# An antibody interface on thymidylate kinase

The target was thymidylate kinase from *Clavibacter michiganensis* subsp. *michiganensis*, an enzyme that phosphorylates thymidine monophosphate on the way to DNA synthesis. The site lay across a short loop and its neighbouring helices, where charged and nonpolar side chains sit close together.

Target sequence: MTGVFITLEGGDGVGKSTQSALLRGWLEDEGHEVVVTREPGGSELGVEIREIVLHRRGHIAPRAEALLYAADRAHHVETVVRPALDRGAVVLQDRYLDSSVAYQGAGRVLDAGEIRELSLWAAQGLLPDLTVLLDLDQAAARVRLDAARTRFDRLESERADFHERVRQAFLGLAGAEPERFLVVDAARPREEIAAAIRTRAQALIAAGASA

The binder was an antibody Fv, numbered here sequentially along each chain.

Starting heavy and light chains: VH: QVQLQESGAELVRPGASVKLSCKASGYTSTSSSMNWVKQRPGQGLEWIGNISLMLDRINYNQKFKDKATLTVDKSSNTAYIQLSSPTSEDSAVYYCTRNYGLESYWGQGTTLTVSA VL: DIQLTQSPALMSASPGEKVTMTCSASSSAVFMYWYQQKPRSSPKPWIYLASNLASGVPARFSGSGSGTSYSLTISSMEAEDAATYYCQQDQNLRWTFGGGTKLELK

Predicted starting complex, target first:
């Protein structure tokens, strides 16, 4: 029996780790093996790649950035994700190819089609069975930013444009594949979000058992 | 400012090979694939193919695989389409186009006329 | 390759009328785009990712749809909207265009 591949997508701080932990707990209580992972940084090699791409000072050319994410993905899929799926585990993964399309494609303004194709090549065609998009409305995101920060300036406004492109790209990707995506409002109570995710994961696991 | 500047109109005789160019300028000049599109007078748009330097790949519409050859000169940031053995069916406007993020940018088009 | 069928091939609308045109895909598409083209001009990007308006596109335009069924809507026709509209998909860097819908001012 093949495992189930579930990814979580969305901006930073929208509650992906909280929802992953809640779903993991429920799946383990139901008797499933669960692998919780992330990209970049879900393998030993991936930890090194993550350090380079996220923490190296200085400019990284956008194509180099995209290739580093793809390199992490290629190794992670082969050494962590596929082996777990082959043994029937449920994989809960923080970020996957949709993040590359949204951040490198829309955000860095690389050709989104090229980024998606690069990602599929790296993953040898592996797509998630379910992608949970935790979406935070621009107005709600602004309220959270106001609560966490002391001021706004022109630089924060420029960053808002980047994040809006990324958010709209995620929403567009979800609209393009409505059967794969579950879009949830990240402003809703965590328990309501978790229940929606669980209902969808239950249906997926039941469908996989009949196949 | 992103710009795709295509070469000027061409009039060629049947069988005389022709090479059209598309020079990219602005911030996007170095990173994206280049697509070529054909439009005959009064007809719709046909995708010819693209060249992706990032993926080291050239994709062709099967209809044009034996007609068109796509190349890029990285030093001049110029994409080319070469049409072999042109016939009157190749008389058309040829566009280069490139995606930048999720939006596309188009050249002005090059009119190719293949005379009798 | 994914085939795109646009409907209708030709339509007319009076100023102020709501206009809807469709694009059907032979299999599920991911990146869907719309272009506006007027005579003797290059195609202009109009809608990207099925529903996002390109820069400078009037708010009376909208796009919707997913999978195999897409539409472009003009909430209130204006004379300048008379043009041919093409849908286009990108799958694995292979593009397909629909045959176009020519919209005329009635």
């Amino acid at each position: 029996m093949t495992g189930v591949f579930i990814t979580l997508e969305g901006g930073d701080g929208v509650g992906k780790s909280t929802q992953s932990a809640l779903l993991r707990g429920w799946l383990e209580d139901e008797g499933h093996e669960v692998v919780v992972t992330r990209e970049p940084g879900g393998s030993e090699l991936g930890v090194e790649i993550r350090e380079i791409v996220l923490h190296r000072r200085g400019h990284i050319a956008p194509r180099a950035e995209a290739l580093l994410y793809a390199a992490d993905r290629a190794h992670h899929v082969e050494t962590v994700v596929r082996p777990a799926l082959d043994r029937g585990a449920v994989v809960l993964q923080d970020r996957y190819l949709d993040s590359s399309v949204a951040y490198q494609g829309a955000g860095r303004v690389l050709d989104a089609g090229e980024i998606r194709e690069l990602s599929l090549w790296a993953a040898q065609g592996l797509l998630p069975d379910l992608t949970v998009l935790l979406d935070l409305d621009q107005a709600a995101a602004r309220v959270r930013l106001d609560a966490a920060r002391t001021r706004f300036d022109r630089l924060e406004s420029e960053r808002a444009d980047f994040h809006e492109r990324v958010r709209q790209a995620f929403l567009g990707l979800a609209g393009a594949e409505p059967e794969r995506f579950l879009v949830v409002d990240a402003a809703r109570p965590r328990e309501e979000i978790a229940a929606a995710i669980r209902t969808r994961a239950q249906a997926l696991i039941a469908a996989g058992a009949s196949a | 400012q992103v710009q795709l500047q295509e070469s000027g109109a061409e009039l060629v005789r049947p069988g005389a090979s022709v090479k059209l160019s598309c020079k990219a300028s602005g911030y996007t000049s170095t990173s994206s694939s280049m697509n070529w599109v054909k439009q005959r007078p009064g007809q719709g748009l046909e995708w010819i193919g693209n060249i992706s330097l990032m993926l080291d790949r050239i994709n062709y519409n099967q209809k044009f695989k034996d007609k068109a050859t796509l190349t890029v000169d990285k030093s001049s940031n110029t994409a080319y389409i070469q049409l072999s053995s042109p016939t009157s069916e190749d008389s058309a406007v040829y566009y280069c186009t490139r995606n930048y993020g999720l939006e596309s940018y188009w050249g002005q088009g090059t009119t190719l006329t293949v005379s009798a | 390759d994914i085939q795109l069928t646009q409907s209708p091939a030709l339509m007319s609308a009076s100023p102020g009328e709501k206009v809807t045109m469709t694009c059907s895909a032979s299999s599920s598409a991911v990146f869907m785009y719309w272009y506006q083209q007027k005579p003797r001009s290059s195609p202009k990007p109009w809608i990207y990712l099925a529903s996002n308006l390109a820069s400078g596109v009037p708010a009376r335009f909208s796009g919707s749809g997913s999978g195999t069924s897409y539409s472009l809507t003009i909430s209130s026709m204006e004379a300048e909207d008379a043009a041919t509209y093409y849908c286009q998909q990108d799958q694995n860097l292979r593009w397909t265009f629909g045959g176009g819908t020519k919209l005329e001012l009635k």

All structures and changes in binding were computed, and none was measured. At the start, heavy Ser33, Ser52 and Arg57 made polar contacts with target Asp111, Glu114 and Glu117, respectively, and heavy Gly101 paired with the backbone of target residues 109, 110 and 112. A script chose the swaps, making each variant from the best design so far.

## The margins and the heavy-chain loops

The first variant changed heavy Thr28 to Asp and light Gln91 to Arg. Neither original residue held a steady contact with the target. With these swaps in place, predicted binding was stronger than for the starting design, and both were carried forward. The contacts did not explain the gain: heavy Asp28 made no steady contact, light Arg91 lay near the like-charged target Arg116, and light Val30 lost its packing with target Glu177.

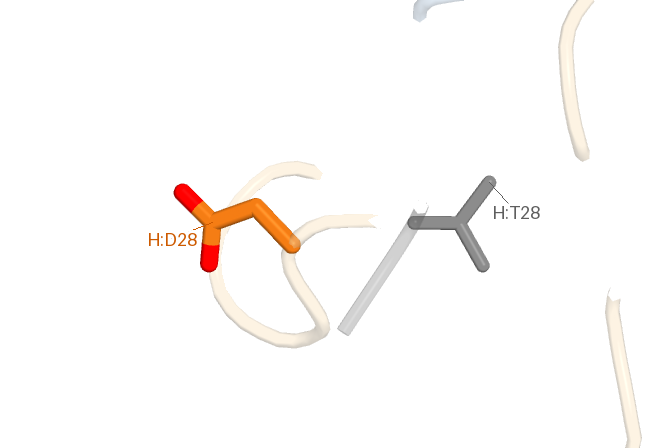
Heavy Thr28 to Asp, with the old side chain gray and the new one orange; target residues, blue in these close-ups, are too distant to appear here. The close-ups each come from a single predicted structure, whose polar contacts are dashed; a bond that most other predictions lack is treated as absent in the text.

Next came heavy Leu55 to Tyr and light Asn92 to Thr. The leucine had rested on target Leu118, and the asparagine on target Glu117. The pair seemed to hurt predicted binding badly and was dropped. No reliable pose emerged. Tyrosine may have been too bulky, or the branched threonine a poor fit beside the glutamate.

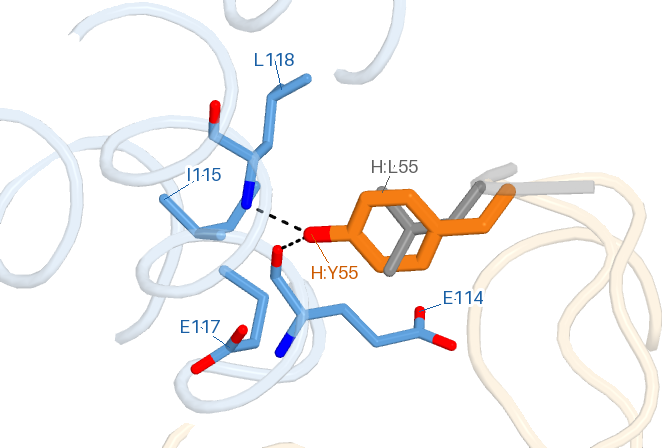
Heavy Leu55 to Tyr, with target Glu114, Ile115, Glu117 and Leu118.

Heavy Thr30 to Arg was combined with heavy Arg57 to Lys. The threonine had grazed target Arg63, while the arginine formed a salt bridge with target Glu117. This variant's predicted affinity probably stayed level with the best design so far, and it was not adopted. Heavy Arg30 only brushed target Pro62 and residues 108 to 110. Heavy Lys57 made no steady contact, while light Asn92 gained a backbone hydrogen bond to target Glu117. The salt bridge was apparently dispensable, or its loss was offset.

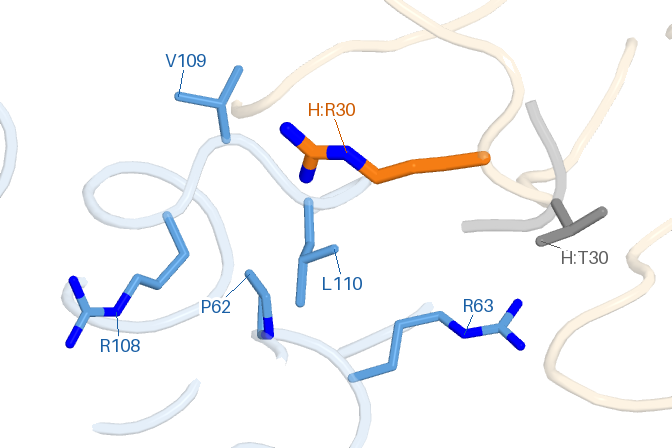
Heavy Thr30 to Arg, with target Pro62, Arg63, Arg108, Val109 and Leu110.

Another variant took heavy Asn99 to Glu and light Leu49 to Thr. These had lain against target Asp111 and Gly172, respectively. With both swaps in place, computed binding was far weaker, and they were discarded. The complex could not be modelled with confidence. A carboxylate beside target Asp111 would plausibly be repelled, and threonine offers less nonpolar surface than leucine.

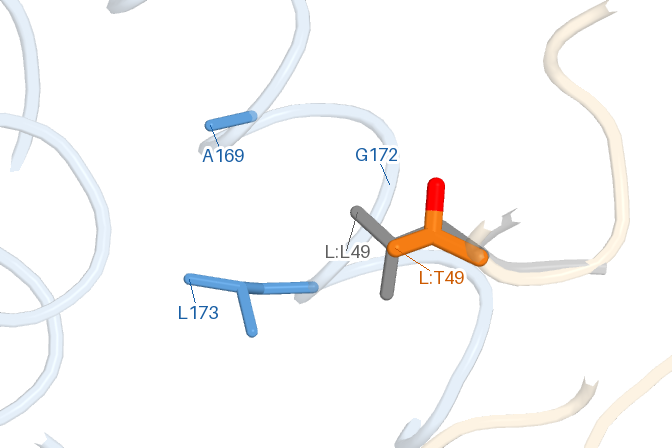
Light Leu49 to Thr, overlaid on the earlier pose, with target Ala169, Gly172 and Leu173.

## The light chain against the helix

Heavy Ser32 to Gly accompanied light Phe31 to Asn. The serine had only skimmed target Asp111 and Glu114, whereas the phenyl ring covered target Val101, Ala112, Gly113 and Arg116. The swaps appeared to damage predicted binding severely and were not kept. The binder's placement became uncertain. Losing the broad ring was the likelier cause, although glycine could also have loosened the heavy-chain loop.

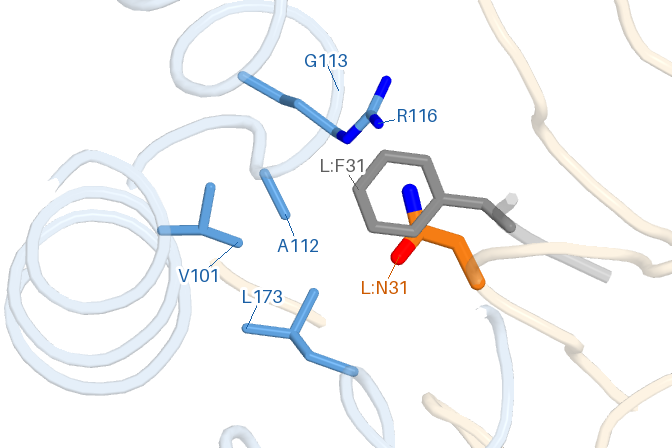
Light Phe31 to Asn, with target Val101, Ala112, Gly113, Arg116 and Leu173.

The same ring was swapped in light Phe31 to Thr, together with light Leu93 to Lys. The leucine had sat over target Gly113, Glu114 and Glu117. This variant's computed affinity probably sank far below the best design so far, and it was set aside without a dependable pose. Although lysine might seem suited to two glutamates, any attraction did not rescue the pair. Glycine leaves a helix surface exposed, and both original side chains probably served to cover it.

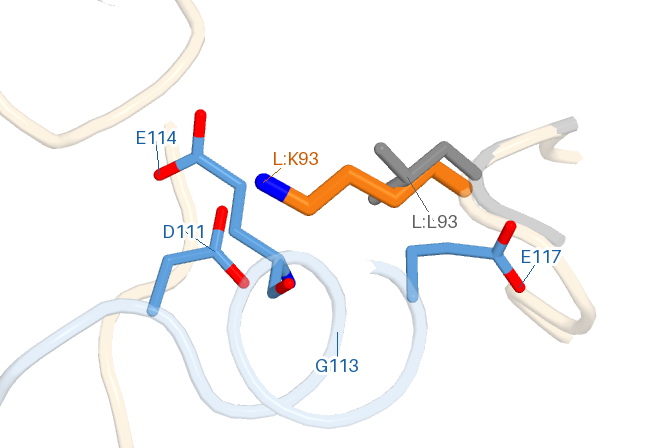
Light Leu93 to Lys, overlaid on the earlier pose, with target Asp111, Gly113, Glu114 and Glu117.

## Around the target's acidic residues

Heavy Met54 to Leu was paired with heavy Tyr100 to Pro. The methionine had touched target Glu114 and Ile115, and the tyrosine target Val109. With these swaps, predicted binding was stronger, and the variant became the best design so far. Heavy Leu54 met target Glu114 and Leu118, while heavy Pro100 just reached target Asp111. Heavy Thr30 and Ser31 gained hydrogen bonds to that aspartate, Thr30 through the backbone. Heavy Ser33 lost its own bond there, and heavy Leu55 left target Leu118. Leucine may have fitted better, or proline may have stiffened its loop.

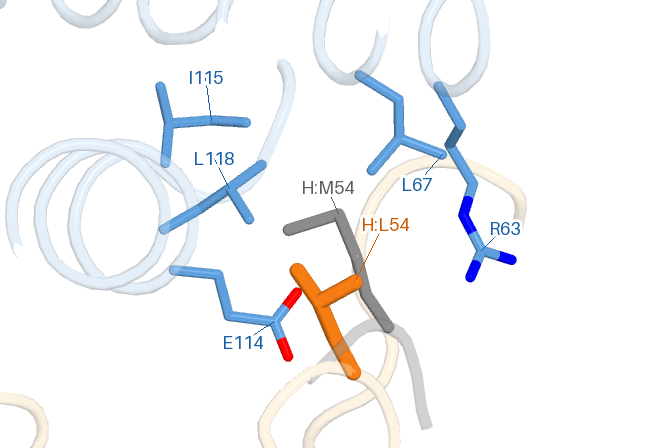
Heavy Met54 to Leu, with target Arg63, Leu67, Glu114, Ile115 and Leu118.

Then came heavy Ser31 to Asp and heavy Leu53 to Phe. The serine had been hydrogen-bonded to target Asp111, and the leucine had no lasting contact. The pair seemed to hurt predicted binding and was left behind. The pose shifted, with heavy Asp31 barely reaching the target and heavy Thr30 losing its hold on target Leu110 and Asp111. Heavy Phe53 made a backbone hydrogen bond to target Arg63, and heavy Ser33 regained its bond to target Asp111. These gains presumably did not repay replacing a hydroxyl with a carboxylate beside an acid.

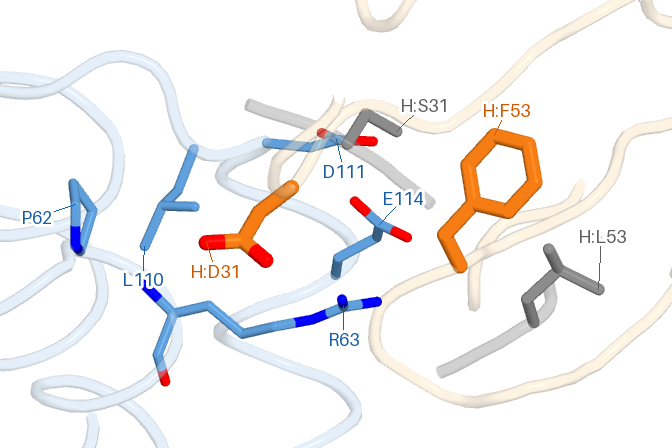
Heavy Ser31 to Asp and heavy Leu53 to Phe, with target Pro62, Arg63, Leu110, Asp111 and Glu114.

Heavy Arg57 to His was tested with heavy Asn99 to Asp. The arginine had bridged to target Glu117, while the asparagine bonded to the backbone of target Val109 and lay against target Asp111. Predicted affinity probably fell well below the best design so far, and the variant was dropped. No trustworthy pose was found. Since the salt bridge had been lost before without a net cost, suspicion fell on the aspartate, which lacks the amide's hydrogen-bond donor and, like the earlier glutamate, would face a like charge.

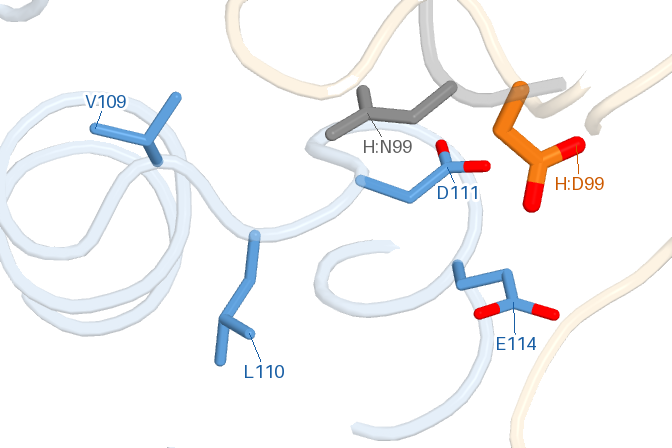
Heavy Asn99 to Asp, overlaid on the earlier pose, with target Val109, Leu110, Asp111 and Glu114.

The following variant changed heavy Ser52 to His and light Leu93 to Ser. The serine had hydrogen-bonded to target Glu114, and the leucine still covered target Gly113, Glu114 and Glu117. With these swaps, modelled binding was much weaker, so neither was retained. The binder had no well-defined position. Histidine may have crowded target Glu114, while the small serine would have left the helix uncovered.

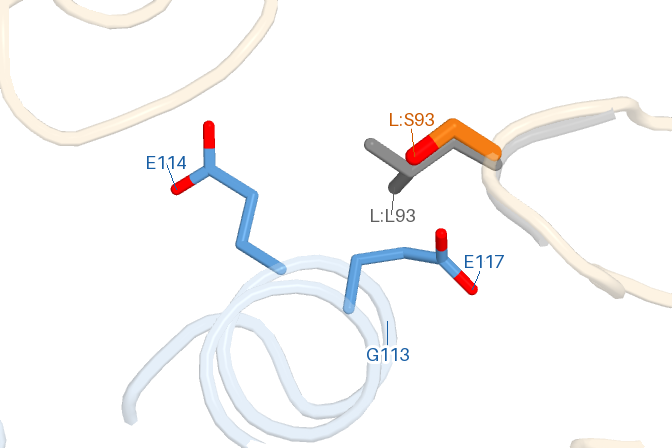
Light Leu93 to Ser, overlaid on the earlier pose, with target Gly113, Glu114 and Glu117.

Heavy Ser31 to Asn and heavy Ser52 to Ala replaced the hydroxyls bonded to target Asp111 and Glu114, respectively. The pair seemed to harm predicted binding greatly and was rejected. In a shifted pose, heavy Asn31 merely brushed target Arg63, Val109 and Leu110, and heavy Ala52 touched target Glu114 without bonding. Heavy Thr30 and Ser32 also lost backbone hydrogen bonds. The small hydroxyls probably helped seat the loops against the acids, and the loss of heavy Ser31 could matter even without an added charge.

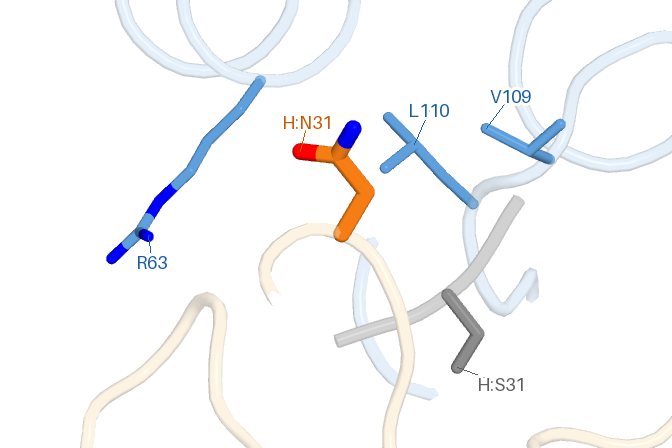
Heavy Ser31 to Asn, with the earlier binder overlaid on the new pose, beside target Arg63, Val109 and Leu110.

Heavy Ser52 to Gln came with light Asn92 to Met. The original residues had hydrogen-bonded to target Glu114 and Glu117, respectively. This variant's computed affinity probably dropped far below the best design so far, and it went no further. Its pose was unresolved. Glutamine can donate a hydrogen bond but may have been too long, and methionine could not replace the asparagine's polar contact.

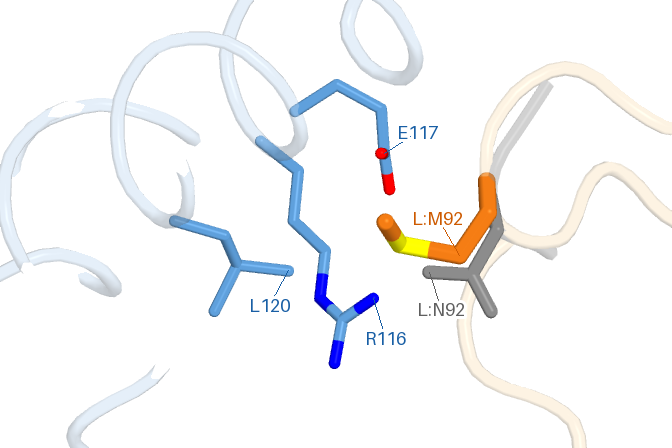
Light Asn92 to Met, overlaid on the earlier pose, with target Arg116, Glu117 and Leu120.

## The first loop of each chain

Light Ser28 to Tyr and light Ala29 to Met altered neighbouring positions. The serine had bonded to the backbone of target Ala176, which the alanine lightly touched. With both in place, predicted binding was far weaker, and the swaps were abandoned. No credible pose remained. There may have been too little room for larger side chains at the end of this target helix.

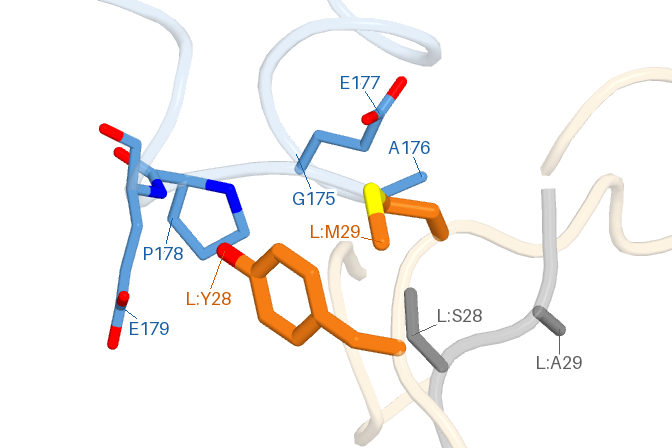
Light Ser28 to Tyr and light Ala29 to Met, overlaid on the earlier pose, with target Gly175, Ala176, Glu177, Pro178 and Glu179.

Heavy Ser32 to Arg was joined by heavy Arg57 to Lys. The serine now bonded to target Glu114 through both backbone and side chain, and the arginine still paired with target Glu117. The swaps seemed to weaken predicted binding sharply and were not carried forward. The pose was again uncertain. Because the lysine had been tolerated in an earlier variant, heavy Arg32 was the likelier cause, its bulk perhaps outweighing its complementary charge.

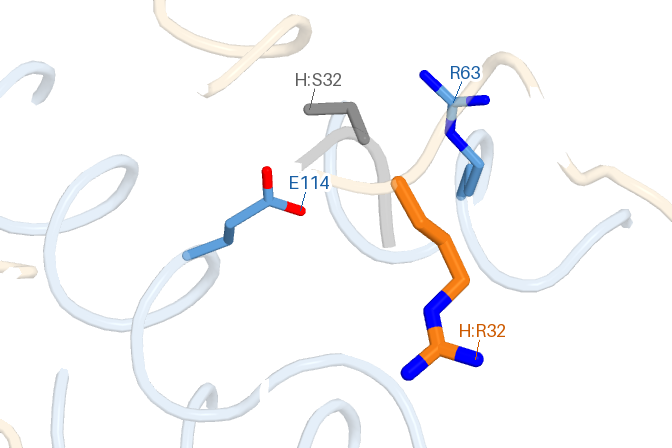
Heavy Ser32 to Arg, overlaid on the earlier pose, with target Arg63 and Glu114.

## The third heavy-chain loop

Heavy Leu102 to Phe was made with heavy Glu103 to Thr. The leucine had been resting on target Val109, and the glutamate had no stable contact. This variant's predicted affinity probably rose above the best design so far, and it took that place. The pose shifted, and heavy Phe102 settled against target Val101, Gly105, Ala112 and Ala169. Heavy Ser33 regained its bond to target Asp111 as heavy Thr30 and Ser31 lost theirs. The ring plausibly filled a hollow lined by small nonpolar residues. Heavy Thr103 made no steady contact, though removing a negative charge may also have helped.

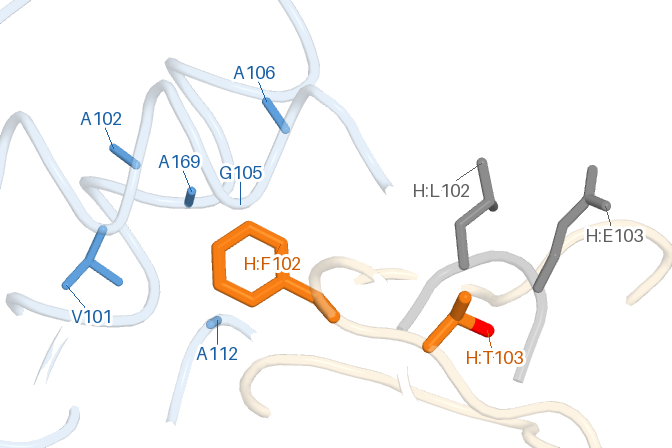
Heavy Leu102 to Phe and heavy Glu103 to Thr, with the earlier binder overlaid on the new pose, beside target Val101, Ala102, Gly105, Ala106, Ala112 and Ala169.

Heavy Phe102 to Tyr and light Leu93 to Met then changed the ring in that hollow and the leucine over target Gly113, Glu114 and Glu117. With these swaps, computed binding was weaker, and they were not kept. Heavy Tyr102 lay against target Val109 instead of the hollow, and light Met93 kept the glutamates but lost target Gly113. Heavy Ser33, Ser52 and Pro100 also lost packing. The added hydroxyl was probably hard to bury, and methionine may have covered the helix less closely.

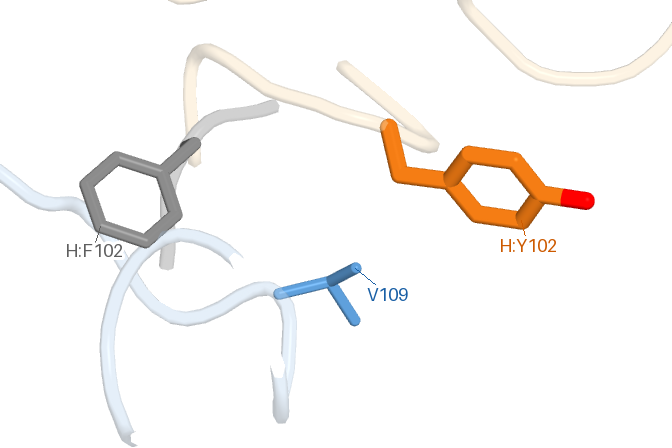
Heavy Phe102 to Tyr, with the earlier binder overlaid on the new pose, beside target Val109.

## The interface as a whole

The best design overall carried heavy Asp28, Leu54, Pro100, Phe102 and Thr103, with light Arg91. Its predicted binding was far better than that of the starting design, and its interface was modelled with confidence.

Final heavy and light chains: VH: QVQLQESGAELVRPGASVKLSCKASGYDSTSSSMNWVKQRPGQGLEWIGNISLLLDRINYNQKFKDKATLTVDKSSNTAYIQLSSPTSEDSAVYYCTRNPGFTSYWGQGTTLTVSA VL: DIQLTQSPALMSASPGEKVTMTCSASSSAVFMYWYQQKPRSSPKPWIYLASNLASGVPARFSGSGSGTSYSLTISSMEAEDAATYYCQQDRNLRWTFGGGTKLELK

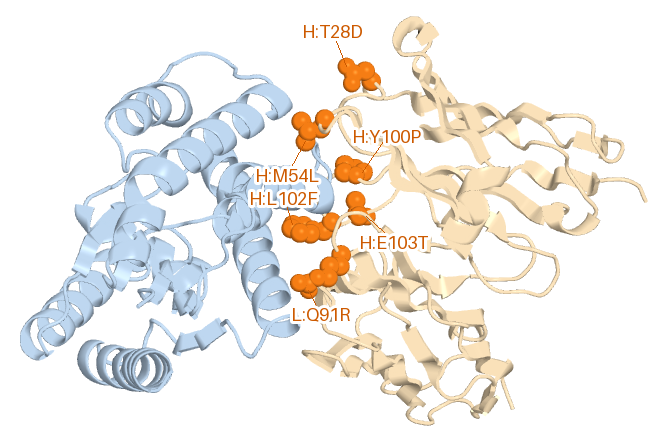
The final complex, with the target pale blue, the binder pale orange and the side chains that differ from the start as orange spheres.

Because every swap came paired with another, the preferences at single positions remained inferences. The predictions favored nonpolar cover for the target's small residues: phenylalanine at heavy 102 between target Val101, Gly105, Ala112 and Ala169, and phenylalanine at light 31 and leucine at light 93 around target Gly113. Leucines at heavy 54 and 55 lay along the helix from target Glu114 to Leu118, while heavy Gly101, following Pro100, paired with the target loop's backbone.

Around target Asp111, Glu114 and Glu117, the predictions favored compact, neutral hydrogen-bond donors, namely serines at heavy 31 to 33 and 52, and asparagines at heavy 99 and light 92. The salt bridge from heavy Arg57 appeared less critical. They disfavored acids at heavy 31 and 99, bulky residues at heavy 32, 52 and 55 or light 28 and 29, and polar replacements for the nonpolar side chains at heavy 102, light 31 and light 93.